# Minibinder design against HypA

The target is hydrogenase maturation factor HypA from a Marinimicrobia bacterium.

Target sequence: MHELTIAQNIISIVEEEVAKQSNSGTVKKIFFKAGKMHAIIPESLQFGFKVLKKESRIVDKATLEIDEIPLRIKCKRCGLEKNIEEPMFYCSKCNSFDIEIISGMDMFVESIEYEDEIDKEEGEDTV

Starting binder: GKKIKIYPNYLIFKEVNGKYVVNLTYRIEEDGKIRADYIQVVEDSEEEAKEIYEFLKEEFKKLQ

The predicted pose of the binder on its target:
Amino acid sequence: MHELTIAQNIISIVEEEVAKQSNSGTVKKIFFKAGKMHAIIPESLQFGFKVLKKESRIVDKATLEIDEIPLRIKCKRCGLEKNIEEPMFYCSKCNSFDIEIISGMDMFVESIEYEDEIDKEEGEDTV
Amino acid sequence: GKKIKIYPNYLIFKEVNGKYVVNLTYRIEEDGKIRADYIQVVEDSEEEAKEIYEFLKEEFKKLQ
Repeated sequence: MHELTIAQNIISIVEEEVAKQSNSGTVKKIFFKAGKMHAIIPESLQFGFKVLKKESRIVDKATLEIDEIPLRIKCKRCGLEKNIEEPMFYCSKCNSFDIEIISGMDMFVESIEYEDEIDKEEGEDTV
Repeated sequence: GKKIKIYPNYLIFKEVNGKYVVNLTYRIEEDGKIRADYIQVVEDSEEEAKEIYEFLKEEFKKLQ
């Protein structure tokens, strides 16, 4: 059920951001980044988003773009950096378990694209 | 609220160069904010690592 909760959180975050910007426009596109550690299923998240967005006048017509951030580590002992596919934190070069996770833990709305005034005319070009 | 919810993602057991590694990844939701985190344990004994694996498996079933 995680993807539906994530979809709700995305919508809430976007609504808060729109309120802070004092923007009267509606949202056209949401750019969402999710670290590999979250194990997000994009199709499930898209479905949850399509369902939940209908209740928000701010995002009801928005699209959601989902990008995965790779899980990347750095060995604190030898300095090796690499992307890993499995959350087993050890250095493949020196066998140290003293690992720094550089990326892949975060999840956030990267940016929001707003509707232009011209695009608000009900599918009719007025200009 | 003050509610904290924990959602386990993966529980992995693996031998790495003579060590036995257990890794649990999970998601935490607190006050509407979501983050990922993990527990990784490295043991010299396969039996001890398996005990830790089974303990984590049972504890996170209780959180579902």

All structures and changes in binding described here are predictions, not measurements.

## 1. V16Y and Q40K

Binder V16 rests against target Y90, while Q40 lies against target F89 and hydrogen-bonds to its backbone. The double mutant shows far poorer predicted binding than the starting sequence, which remains the working design. No reliable binding pose emerges, and the two substitutions cannot be judged separately.

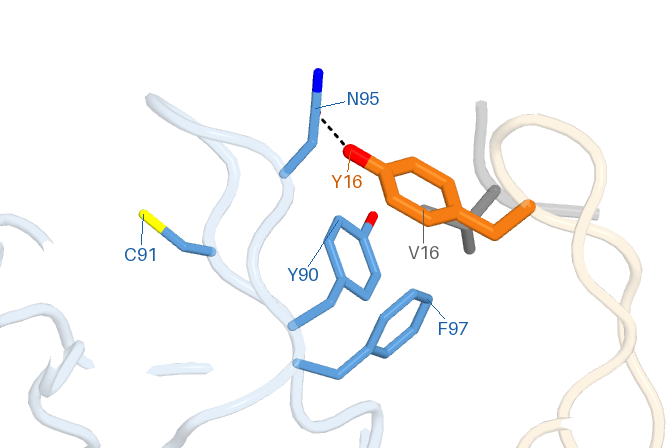
V16Y beside target Y90, N95 and F97, with the old side chain gray, the new one orange and target residues blue. Throughout, dashed lines are the polar contacts of just the one model drawn; the text follows the consensus of the predictions, so the two can differ.

## 2. I12V and Q40K

Binder I12, which sits against target P87 and M88, is shortened, and Q40, at target F89, again becomes lysine. This mutant should bind far less avidly than the working design. Its pose is again uncertain. Lysine may be a poor substitute for glutamine's backbone hydrogen bond, but neither substitution is tested alone.

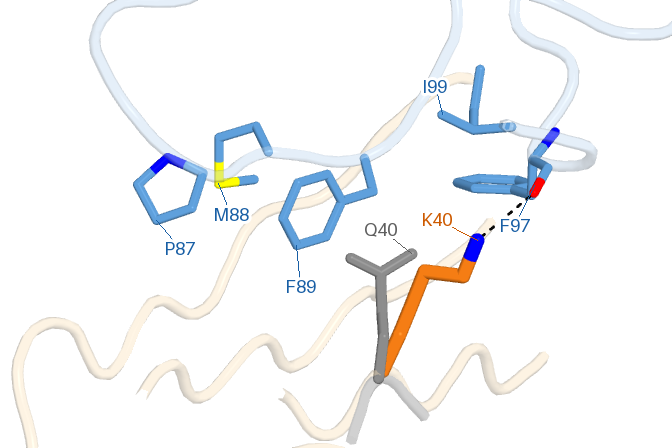
Q40K near target P87, M88, F89 and F97.

## 3. V16Y and Y38G

Binder V16 touches target Y90, and Y38, on the third strand, covers target M37, F89 and I101. Together, the substitutions greatly weaken predicted binding. The binder has no dependable placement. Stripping a ring from a hydrophobic patch is plausibly costly, though V16Y could also be responsible.

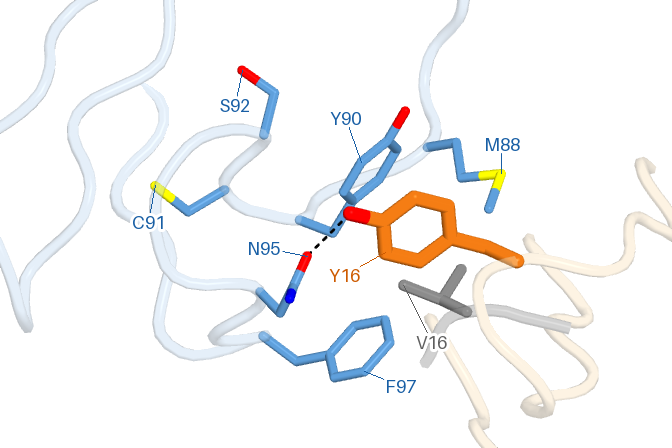
V16Y near target M88, Y90, N95 and F97.

## 4. I12V and K14E

On the binder's first strand, I12 contacts target P87 and M88, while K14 touches M88 and forms a salt bridge with target E86. This mutant is predicted to bind worse. V12 no longer reaches P87, and E14 puts a negative charge beside E86. Lost packing and repulsion may both contribute.

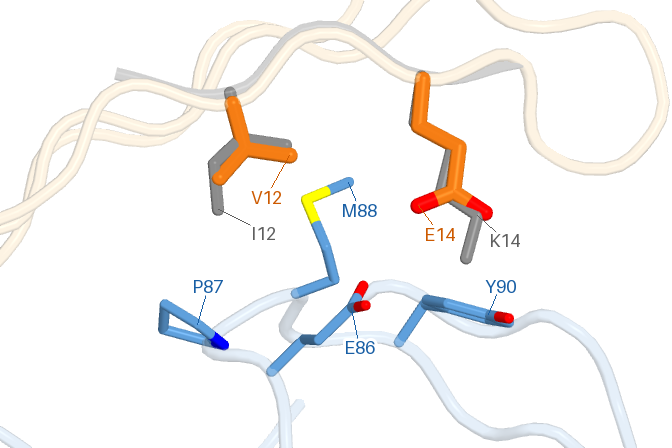
I12V and K14E with target E86, P87, M88 and Y90.

## 5. N23G and Q40I

Binder N23 and Q40 lie against target P87 and F89, respectively, each hydrogen-bonding to its partner's backbone. Once both are replaced, the modelled interaction is undermined. The binder shifts to a different pose, where G23 has no lasting contact and I40 meets target M37 and P87. Neither new side chain can hydrogen-bond, so the binder has probably lost anchors that set its position.

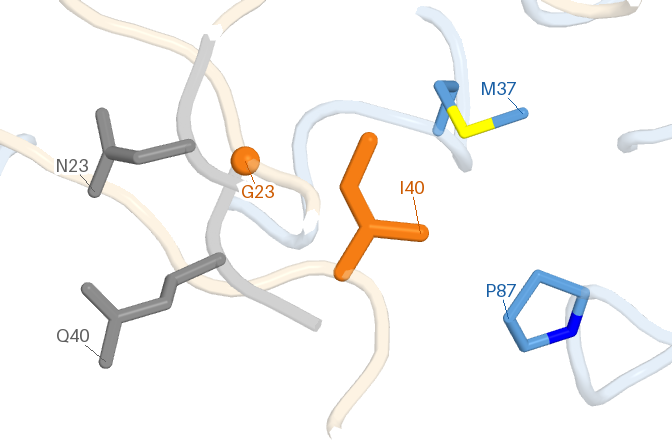
Q40I and N23G near target M37 and P87, with the old binder overlaid on the new pose.

## 6. I12L and V42I

Binder I12 touches target P87 and M88, and V42 touches target F97. The mutant shows better predicted binding and becomes the working design. L12 and I42 keep the same partners, while binder K14 gains a hydrogen bond to target Y90 and R27 reaches target I6. The reshaped hydrophobic side chains may fit more snugly, although the gain cannot be assigned to either one.

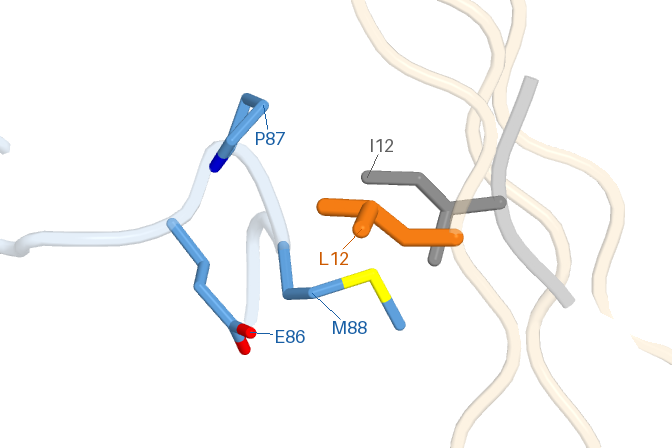
I12L beside target E86, P87 and M88.

## 7. N17F

N17, in a binder loop, lies against target N95. The N17F mutant should bind less avidly than the working design. F17 touches both N95 and target Y90, and binder R27 picks up contact with target H2. These added contacts do not explain the decline; a bulky nonpolar ring may simply be ill suited to this loop.

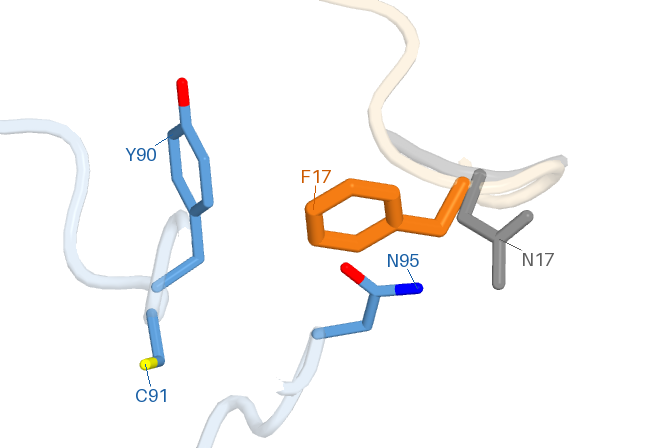
N17F near target Y90, C91 and N95.

## 8. R27Y

R27, on the binder's second strand, touches target I6 and H38 and hydrogen-bonds to the H38 backbone. Tyrosine here weakens predicted binding. Y27 keeps the H38 interactions and trades I6 for target H2. Binder N23 gains contact with target M88, but Y7 loses H2, so the new ring may be displacing an existing contact.

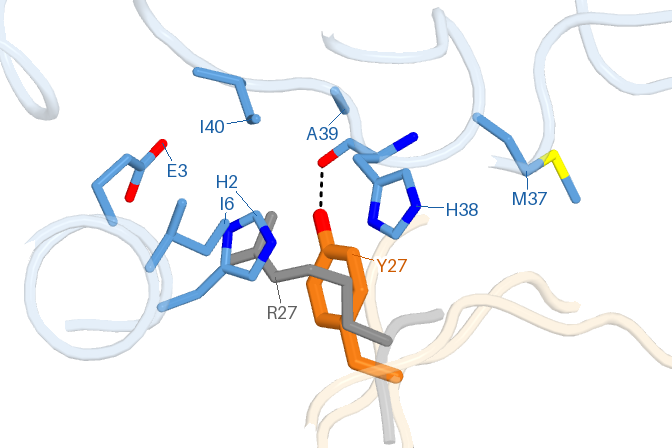
R27Y among target H2, I6 and H38.

## 9. N9W and Q40W

Binder N9 touches target A39 and hydrogen-bonds to the target M37 backbone, while Q40 contacts target F89 and its backbone. The prediction for this mutant is much worse binding.

W9 keeps the M37 bond and spreads over target M37, A39 and P87. W40 touches target M88, F89 and F97 but lacks the backbone bond. Binder Y10 moves from A39 to target E86, L12 loses P87, and K14 loses its bond to target Y90. The two large rings seem to disturb more than they add.

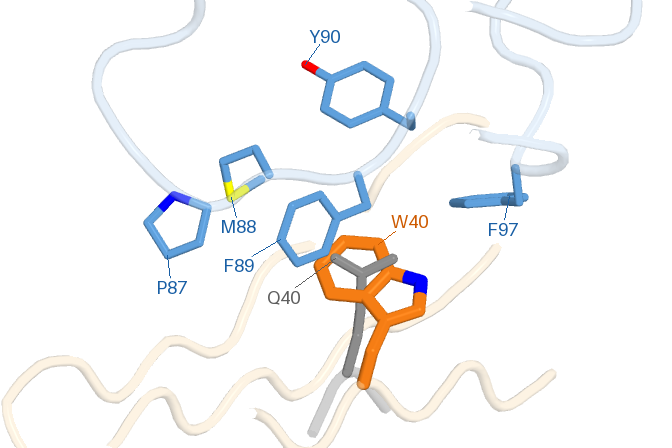
Q40W near target M88, F89, Y90 and F97.

## 10. V16Y

In the working design, binder V16 sits against target Y90 and F97. Once V16Y is made alone, the computed interaction is severely undermined. Y16 touches target M88 and Y90 and hydrogen-bonds to target N95, but leaves F97. Binder Y7, Y10 and L12 lose their respective contacts with target H2, A39 and P87. The ring probably pries the first strand out of place, which could also account for mutants 1 and 3.

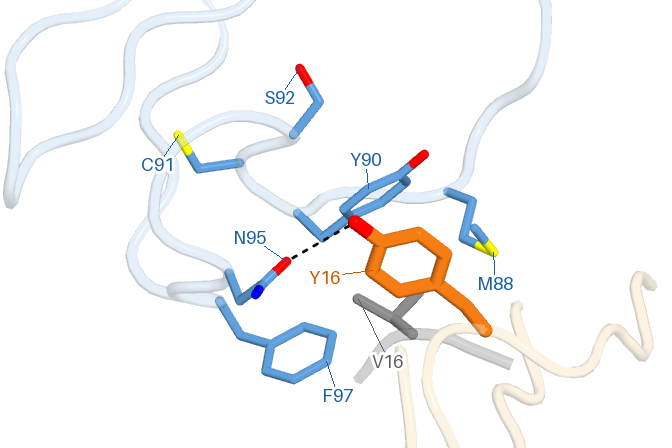
V16Y with target M88, Y90, N95 and F97.

## 11. A36N

A36, on the binder's third strand, touches target M37 and H38. The A36N mutant shows poorer predicted binding. N36 keeps both contacts, reaches target M105, and hydrogen-bonds to H38 and the M105 backbone. Those bonds may not repay the cost of removing water from a polar amide between two methionines.

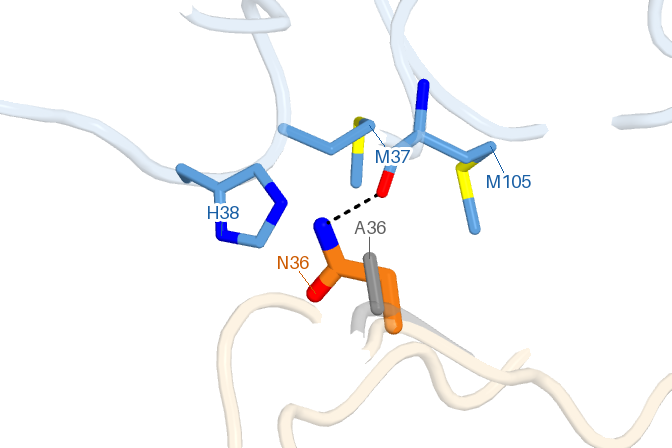
A36N beside target M37, H38 and M105.

## 12. R27E

Binder R27 contacts target I6 and H38, including the H38 backbone. The R27E mutant should bind more avidly and becomes the working design. E27 lies against target H2 and H38 and hydrogen-bonds to the H38 side chain. A carboxylate likely complements these histidines better than arginine or tyrosine does, especially if they carry some positive charge.

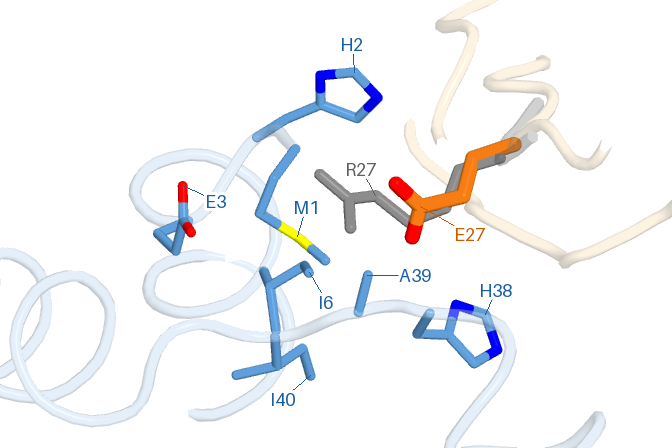
R27E among target H2, I6 and H38.

## 13. A36V

Binder A36 still rests on target M37 and H38. Valine here strengthens predicted binding, and the substitution is carried forward. V36 also reaches target M105, as asparagine does, but its nonpolar, strand-favoring side chain probably suits the methionines better. Binder Y10 gains contact with M37 and a hydrogen bond to the target K36 backbone. K14 settles against target Y90 and gives up its salt bridge to target E86, which therefore appears dispensable.

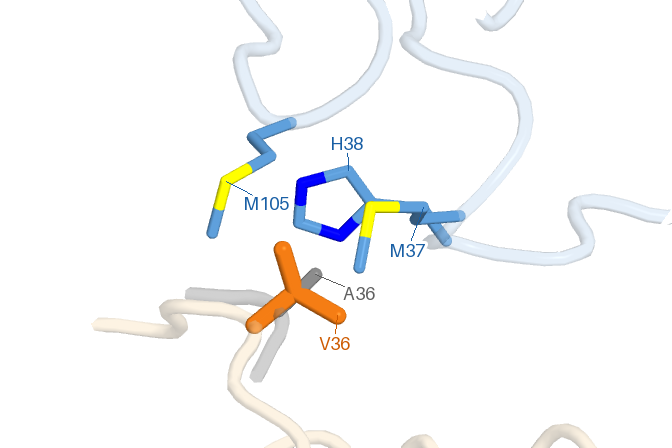
A36V beside target M37, H38 and M105.

## 14. K14Y and R35S

Binder K14 now lies against target M88 and Y90, while R35 only grazes target H38. This mutant is expected to bind worse. Y14 keeps both partners and adds a hydrogen bond to the target F89 backbone, and S35 remains marginal. However, binder Y10 loses its hold on target K36, M37 and A39. That may explain the decline, though either substitution could be the cause.

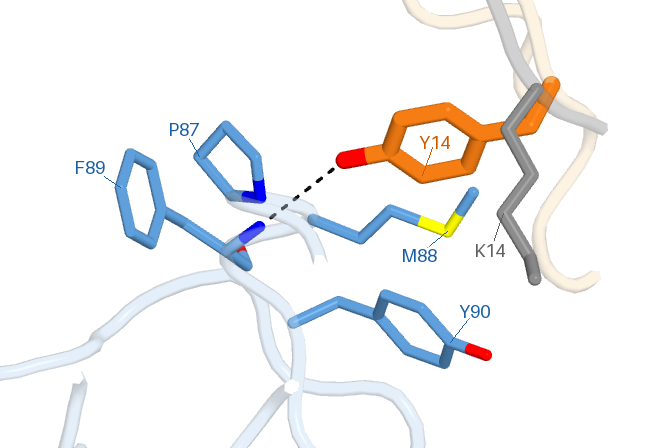
K14Y near target M88, F89 and Y90.

## 15. N17G

Binder N17 touches target N95 from its loop. Once N17G is made, the modelled interaction stays about as it is in the working design, which is retained. G17 hardly reaches N95, suggesting that this contact contributes little.

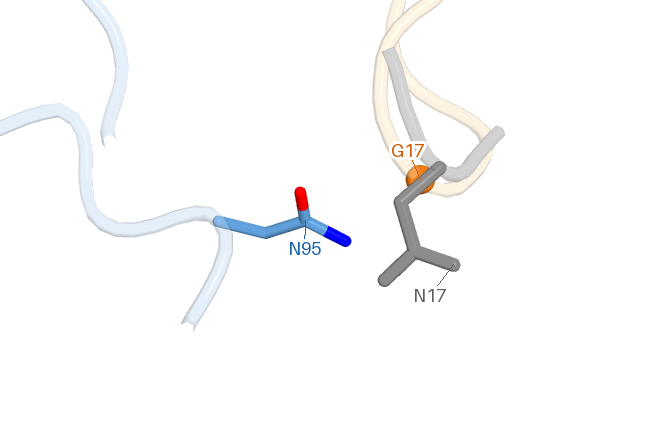
N17G beside target N95.

## 16. P8L

P8, on the binder's first strand, has no persistent contact with the target. The P8L mutant shows essentially unchanged predicted binding and is not adopted. L8 also stays clear of the target, which probably explains the tolerance.

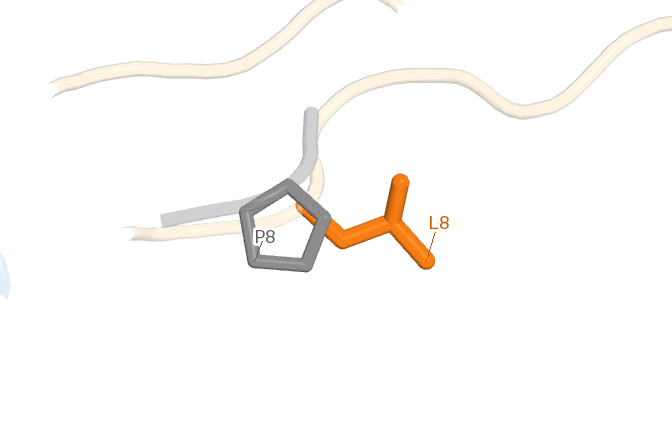
P8L, with no target residue close enough to be drawn.

## Final design

The best design is mutant 13, which carries I12L, R27E, A36V and V42I. It is predicted to bind far better than the starting binder, and its interface is modelled with confidence.

Final sequence: GKKIKIYPNYLLFKEVNGKYVVNLTYEIEEDGKIRVDYIQVIEDSEEEAKEIYEFLKEEFKKLQ

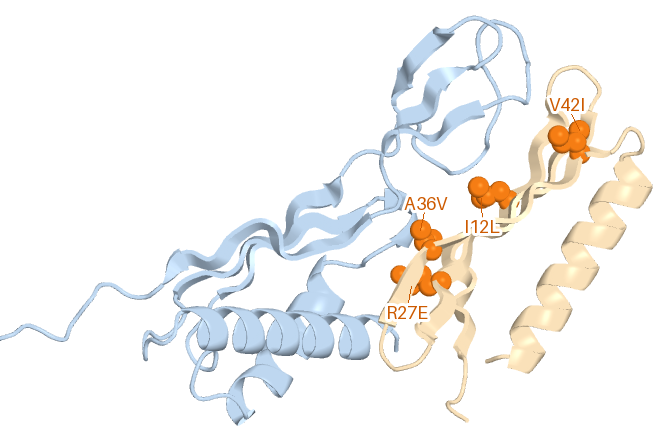
The final complex, with the target pale blue, the binder pale orange and the substituted side chains as orange spheres.

## What the target wants from a binder

The predictions favor modest hydrophobic side chains on the binder's strands: valine at 36 against target M37 and M105, and valine at 16 against target Y90 and F97. Leucine at 12, on target P87 and M88, and isoleucine at 42, on F97, are favored as a pair. Binder Y38 covers target M37, F89 and I101 and is probably worth keeping.

Among polar residues, the predictions favor glutamate at 27, which hydrogen-bonds to target H2 and H38 in the final model. Binder N9, N23 and Q40 bond to the target backbone at M37, P87 and F89, respectively. Mutants that replace them or K14 all fare worse, though each carries a second substitution.

Binder position 8 tolerates leucine, and position 17 tolerates glycine. The predictions disfavor aromatic rings at 16, 17 and 27, paired tryptophans at 9 and 40, asparagine at 36 and probably an acid at 14, near target E86. Extra contacts are a poor guide here, since larger side chains often gain them while their neighbors lose their own.